# Mutating a minibinder against proteinase inhibitor I13

Our target is proteinase inhibitor I13, from Pentapetalae.

Target sequence: MASTTLFILLSLNMSFISFDIYEFMCVCTGKDSWLELVGKKGEEAAIVIESENPYVKAIVLKDGTTITKDFCCDSVCVWVDDCGYVVRTPIIT

Starting binder: PSEETVKKFPPETQEYLRPLVKKAEEAKKEIEEARRREKRILIAIKATLHIISIPLIIQLYNEGMSKEIITILILMNIIHLIAFIILIQQP

Backbone model:
Amino acid sequence: MASTTLFILLSLNMSFISFDIYEFMCVCTGKDSWLELVGKKGEEAAIVIESENPYVKAIVLKDGTTITKDFCCDSVCVWVDDCGYVVRTPIIT
Amino acid sequence: PSEETVKKFPPETQEYLRPLVKKAEEAKKEIEEARRREKRILIAIKATLHIISIPLIIQLYNEGMSKEIITILILMNIIHLIAFIILIQQP
């Protein structure tokens, strides 16, 4: 019947929309913060971060650097002082 | 960070960091393989749904569904097909 067929087609379109949202949605997976790394050497902290959460890329940055970054739960900024030591809790972004 | 970054450290620290780098690299490889499998499954599902939708739209047209509704269903299907083609072309 036409009403049953129309219902099926509308349901398929809603399923397509749901799959598209899922495909393009940013999802945070795994450990999301590293308070214990404050005071550690930034490059060492970056290695630990990527070993504990392989879904992210750790980026070492000097504190105060201006960056433009989309937030998609795929990176962690490691803010370091002039001596290269972590000054802020690394958090997933 | 990579093996090059590990080499900049004292030997004791290298012994600590090297297993971590290896663990991270192996885990990232497994995640990428899982992502590729998930994408393949998603492509198969979407392709199957698009194929099924065509005879259903034709059935509605033959049963006398209004042209406005048929046009909307065709346009929605075209939009989803374009999104599907874009998905296939993305890495």

Every structure and binding effect here is computed rather than measured.

## K46Y

The K46Y variant of the binder is predicted to lose affinity. In the second helix, K46 lies against the target's F16 and forms a salt bridge with its D20. Tyrosine keeps the contact with F16 but has no positive charge to offer D20, which probably accounts for the loss. The starting design remains the current lead.

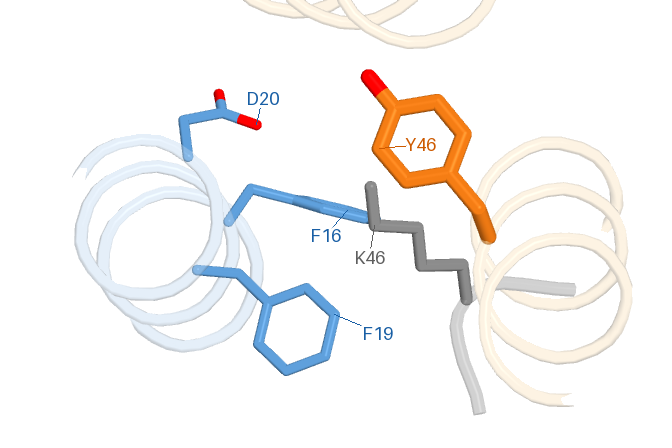
K46Y beside the target's F16, F19 and D20, with the old side chain in gray, the new one in orange and target residues in blue. The close-ups each come from a single predicted structure, whose polar contacts are dashed; the discussion ignores those that don't recur across predictions.

## K28N/L42I

Checked in silico, K28N/L42I looks like a downgrade. Both mutations are in the second helix. K28 makes a salt bridge with the target's E50 and rests against P54, whereas the short, neutral asparagine only grazes P54. At 42, isoleucine trades the target's F19 and E23 for Y22. The missing salt bridge is a natural suspect, but this mutant cannot separate the two changes.

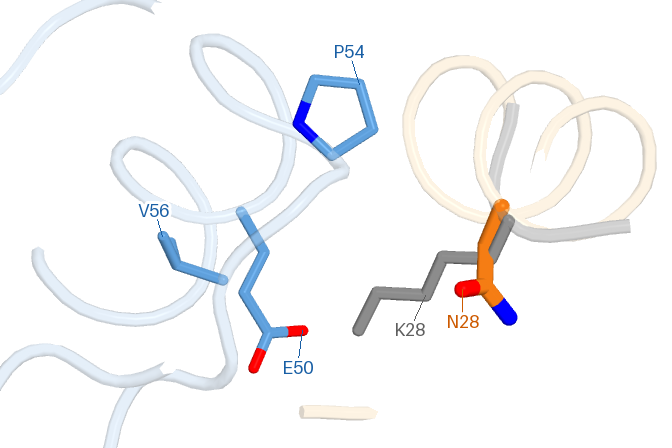
K28N with the target's E50, P54 and V56.

## L20K/E63M

Computationally, the binder carrying L20K/E63M binds comparably to the current lead. Lysine at 20 preserves leucine's contact with the target's S51 and adds V48. At the far end of the same helix, methionine at 63 gives up a hydrogen bond to the backbone of the target's A2, but nestles against M1 and A2. These exchanges may be minor, or they may cancel. We keep neither.

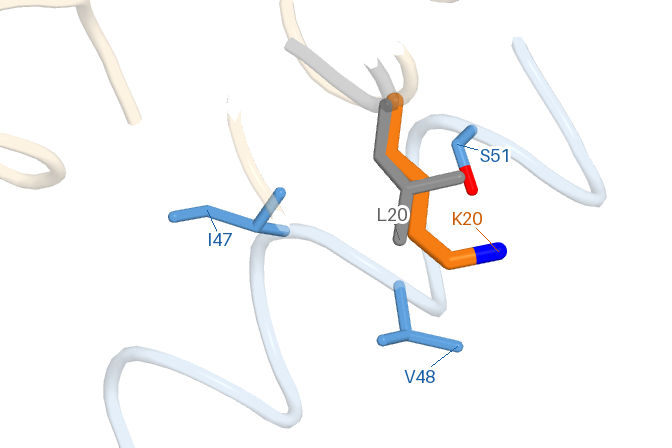
L20K with the target's I47, V48 and S51.

## V6S/L17H

The V6S/L17H variant is predicted to lose a great deal of affinity. V6, in the first helix, only brushes the target's I47, while L17, in the second, sits against both I47 and E44. The mutant cannot be placed on the target reliably, so we have no new contacts to read. Making both residues polar may spoil the hydrophobic surface around I47, or disturb the binder's own fold.

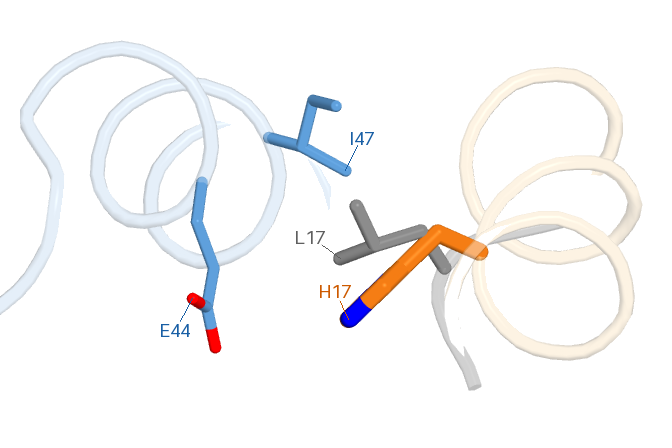
L17H near the target's E44 and I47, with the mutant laid onto the earlier design's pose.

## A24I

In silico, A24I looks like an upgrade. This alanine in the second helix touches the target's E50 and S51. Isoleucine keeps those and reaches I47 as well. Nearby, the binder's L20 also meets I47, and its K23 hydrogen-bonds to the backbone of S51. The larger hydrophobic side chain seems to fill space that alanine leaves empty. This mutant becomes the current lead.

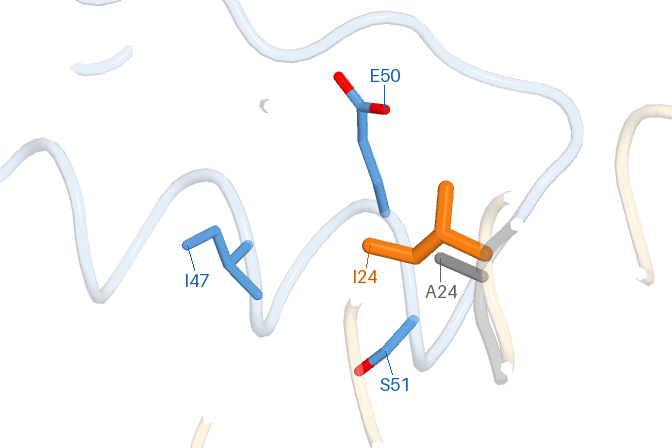
A24I with the target's I47, E50 and S51.

## L49H

Computationally, the binder carrying L49H binds about as well as the current lead. Midway along the second helix, histidine lies against the target's L12 and F16, just as leucine does. The binder's H50 loses touch with F16, and K23 loses its new hydrogen bond. The ring appears to be an adequate substitute here, but it finds no new partner, so we stay with leucine.

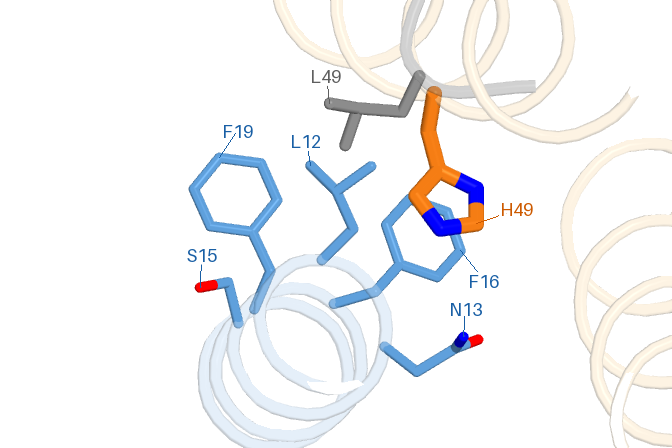
L49H with the target's L12, N13, S15, F16 and F19.

## E38R/M65E

The E38R/M65E variant is predicted to keep about the same affinity. In the current lead, E38 in the second helix has no lasting partner, and arginine there forms a salt bridge with the target's E23. In the following loop, M65 skims the target's A2 and L6, and glutamate skims only A2. The binder's L87 also loses contact with E23. So a new salt bridge need not bring a net gain, and the lead is unchanged.

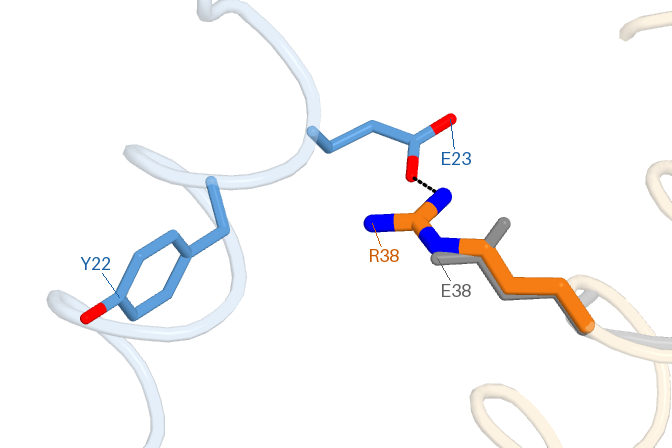
E38R with the target's Y22 and E23.

## M65W/M76S

Checked in silico, M65W/M76S looks like a wash. Tryptophan gives loop position 65 firmer contact with the target's A2 and L6. In the third helix, serine replaces methionine's packing against the target's N13 with a hydrogen bond. Meanwhile, the binder's L17, K46 and L60 each lose a contact, perhaps offsetting any benefit. We leave both mutations behind.

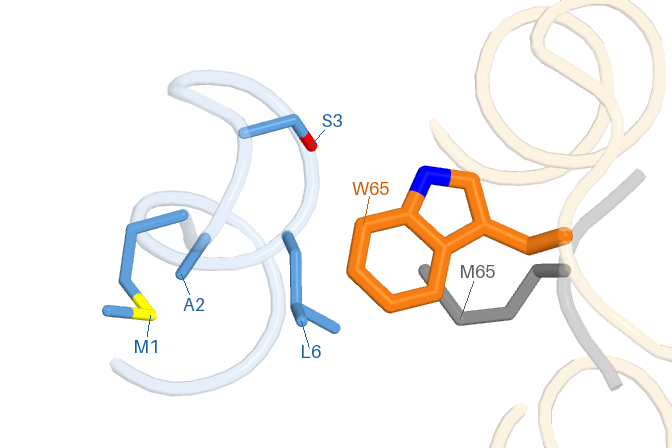
M65W with the target's M1, A2, S3 and L6.

## L60F

Computationally, the binder carrying L60F is on a par with the current lead. Late in the second helix, L60 fits among the target's A2, T5, L6 and L9. Phenylalanine retains only T5 and L6, and the binder's I57 comes away from L9. This patch seems to tolerate another hydrophobic shape without rewarding the extra bulk, so leucine stays.

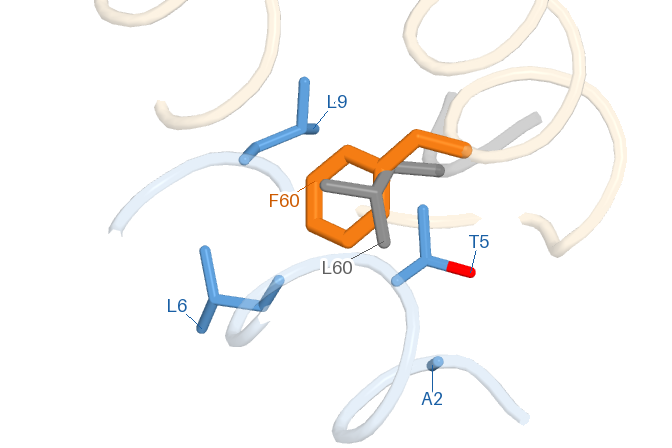
L60F with the target's A2, T5, L6 and L9.

## L49H/H80I

The L49H/H80I variant is predicted to gain affinity. In the third helix, H80 hydrogen-bonds to the target's N13 and touches F16. Isoleucine gives up that bond but fits against N13, F16 and the hydrophobic I17. Now notice H49: besides touching the target's L12 and F16, it takes over as a hydrogen-bond partner for N13.

Recall that L49H alone makes no clear difference. The gain could come from H80I, or from a division of labor in which one residue packs and the other satisfies the polar group. Both mutations enter the current lead.

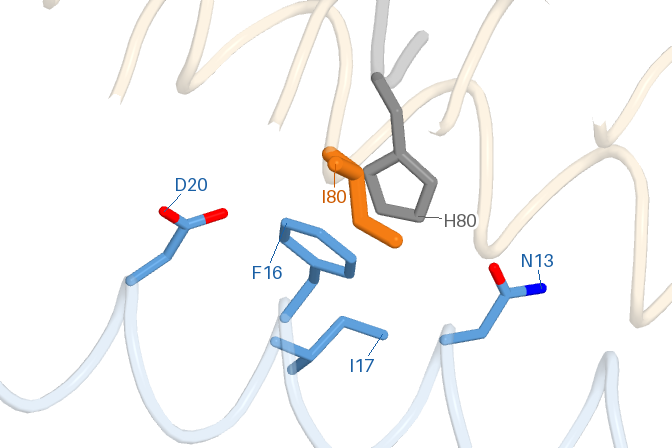
H80I with the target's N13, F16, I17 and D20.

## K28R/H49L

In silico, K28R/H49L looks like a downgrade. Arginine keeps lysine's salt bridge to the target's E50 and its hydrogen bond to the V56 backbone, but bonds to the backbone of P54 instead of resting against it. Leucine, back at 49, cannot hydrogen-bond to the target's N13 and only brushes L12, F16 and F19. This suggests H49 matters alongside I80, although arginine may share the blame.

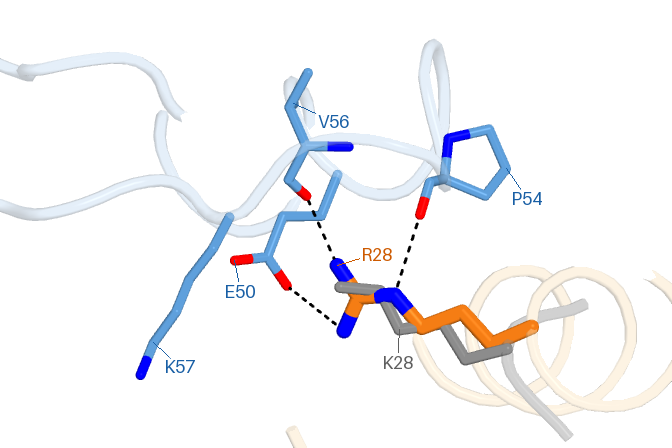
K28R with the target's E50, P54, V56 and K57.

## E38R/M65E

Computationally, the binder carrying E38R/M65E now compares favorably with the current lead. We have seen this pair before, but the background now includes H49 and I80, and here E38 sits close to the target's E23. Arginine replaces that like-charge pairing with a salt bridge, while glutamate at 65 loosens the contact with the target's L6.

Relief of repulsion could explain why the pair helps this time, though neither mutation is tested alone. We carry both forward.

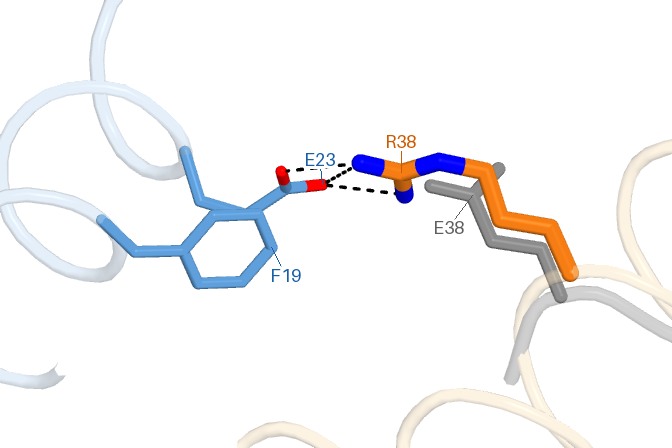
E38R with the target's F19 and E23.

## K28L

The K28L variant is predicted to lose much of its affinity. Here position 28 changes by itself. Lysine pairs with the target's E50, lies against P54 and donates a hydrogen bond to the V56 backbone. Leucine holds none of these, and the binder's L20 also slips off the target's I47 and S51. The long, positively charged side chain appears to anchor this whole region, so we keep it.

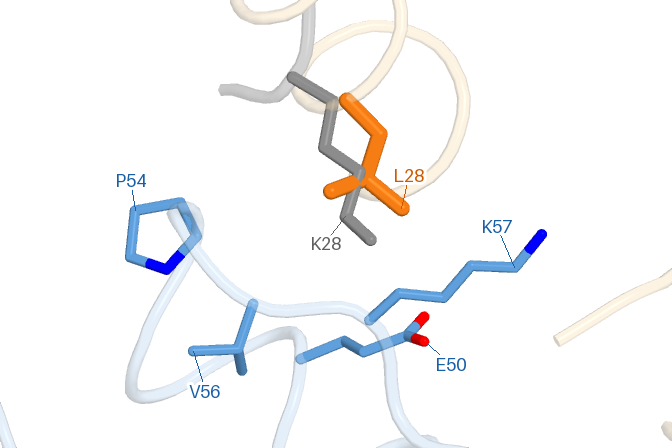
K28L with the target's E50, P54, V56 and K57.

## A27W/L73Q

Checked in silico, A27W/L73Q looks like a downgrade. Tryptophan at 27 meets the target's P54, as alanine already does. In the third helix, glutamine at 73 keeps the target's L9 and L10, adds L6 and hydrogen-bonds to N13. But the binder's K28 loses P54 and its bond to V56, and H49 loses L12. Tryptophan may crowd the neighboring lysine, or a polar amide may sit poorly among leucines.

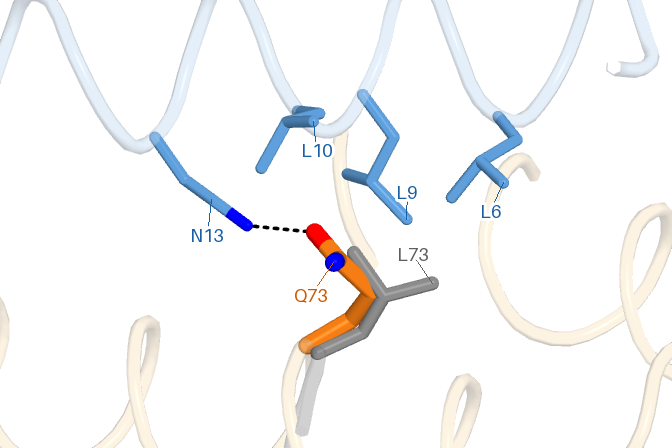
L73Q with the target's L6, L9, L10 and N13.

## L20E/K28E

Computationally, the binder carrying L20E/K28E binds far less favorably than the current lead. Glutamate at 20 exchanges packing against the target's I47 and S51 for a hydrogen bond to S51. Glutamate at 28 loses all of lysine's interactions and puts a negative charge beside the target's E50. Given K28L, that reversal is probably a major cause, though L20E may contribute.

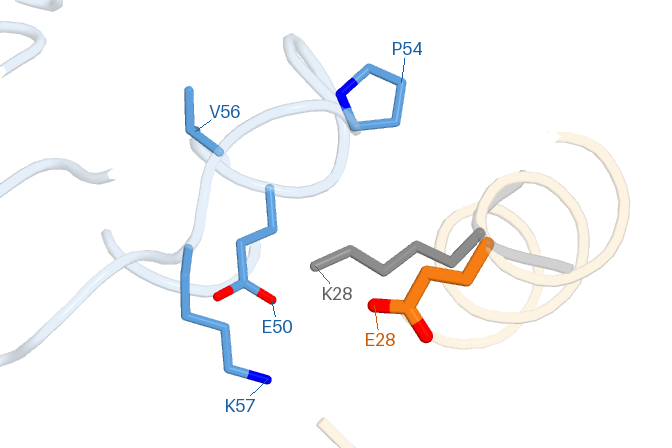
K28E with the target's E50, P54, V56 and K57.

## L17Y/L42F

The L17Y/L42F variant is predicted to lose affinity. Tyrosine at 17 keeps the target's I47 and both touches and hydrogen-bonds to E44. Phenylalanine at 42 meets the target's F19, just as leucine does. The binder's F9 shifts from the target's K41 toward I47. These contacts do not explain the loss, and we keep both leucines.

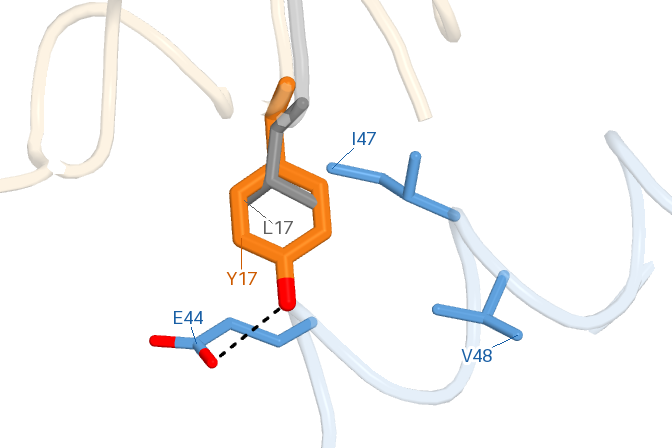
L17Y with the target's E44, I47 and V48.

## I31Y/H49N

In silico, I31Y/H49N looks like a major downgrade. In the second helix, I31 spans the target's loop residues P54 and Y55. Tyrosine keeps only Y55, and the binder's K28 also loses P54. Asparagine at 49 still touches the target's L12 and F16, but both this position and the binder's N77 lose their hydrogen bonds to N13. Two separate patches are disturbed, and either could be responsible.

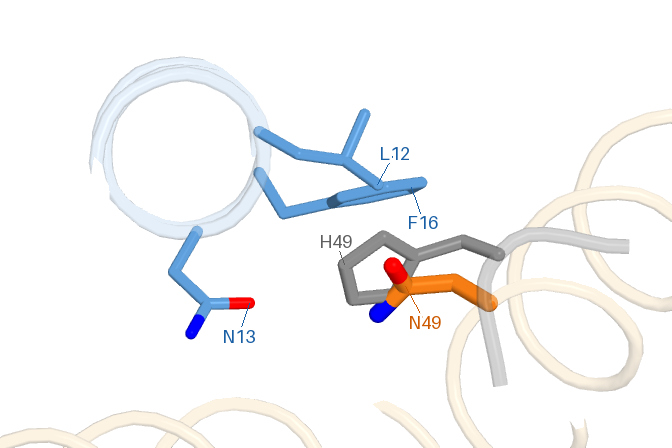
H49N with the target's L12, N13 and F16.

## L73Y

Computationally, the binder carrying L73Y compares unfavorably with the current lead. Tyrosine keeps leucine's contacts with the target's L9 and L10, and adds hydrogen bonds to N13 and the L9 backbone. Elsewhere, the binder gains contacts around the target's E23 and F24, but K46 loses F16, L56 loses T5 and L60 loses A2. The larger ring may shift the helices against each other, at a cost its new bonds do not repay. Leucine stays.

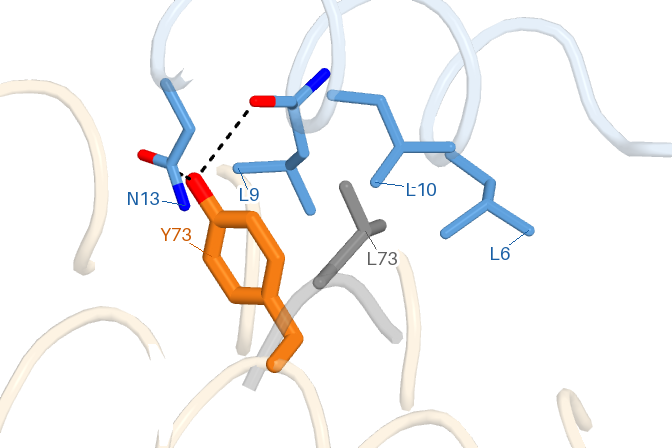
L73Y with the target's L6, L9, L10 and N13.

## What the target wants

The best design carries A24I/E38R/L49H/M65E/H80I. It is predicted to bind far better than the starting binder, with a confidently modelled interface.

Final binder: PSEETVKKFPPETQEYLRPLVKKIEEAKKEIEEARRRRKRILIAIKATHHIISIPLIIQLYNEGESKEIITILILMNIIILIAFIILIQQP

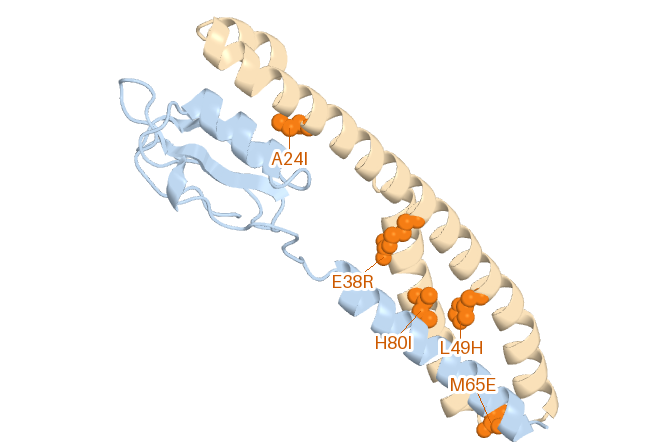
The whole final complex, with the target in pale blue, the binder in pale orange and side chains that differ from the start as orange spheres.

Around the target's I47 and S51, the predictions favor aliphatic side chains at binder positions 17, 20, 21 and 24, with isoleucine at 24 the one gain traced to a single mutation. Next door, they strongly favor K28, which reaches the target's E50, P54 and V56, while A27 and I31 sit against the same loop.

Along the target's N-terminal helical stretch, they favor hydrophobic cover with well-placed polar partners. The binder's L56, L60, I69 and L73 cover the target's leucines, and I80 meets F16 and I17. With I80 in place, histidine is preferred at 49, where it joins N77 in hydrogen-bonding to the target's N13. The target's acidic D20 and E23 are best met by positive charges, K46 and R38, although the latter's apparent benefit depends on the background and is only seen together with M65E.

The predictions argue against removing the positive charge at binder positions 28 or 46, placing glutamate beside the target's acids, or making 6 and 17 polar together. Nor do they reward size for its own sake: no mutant introducing phenylalanine, tyrosine or tryptophan improves on the lead, even when it adds hydrogen bonds. They favor side chains that fit while leaving the existing anchors in place.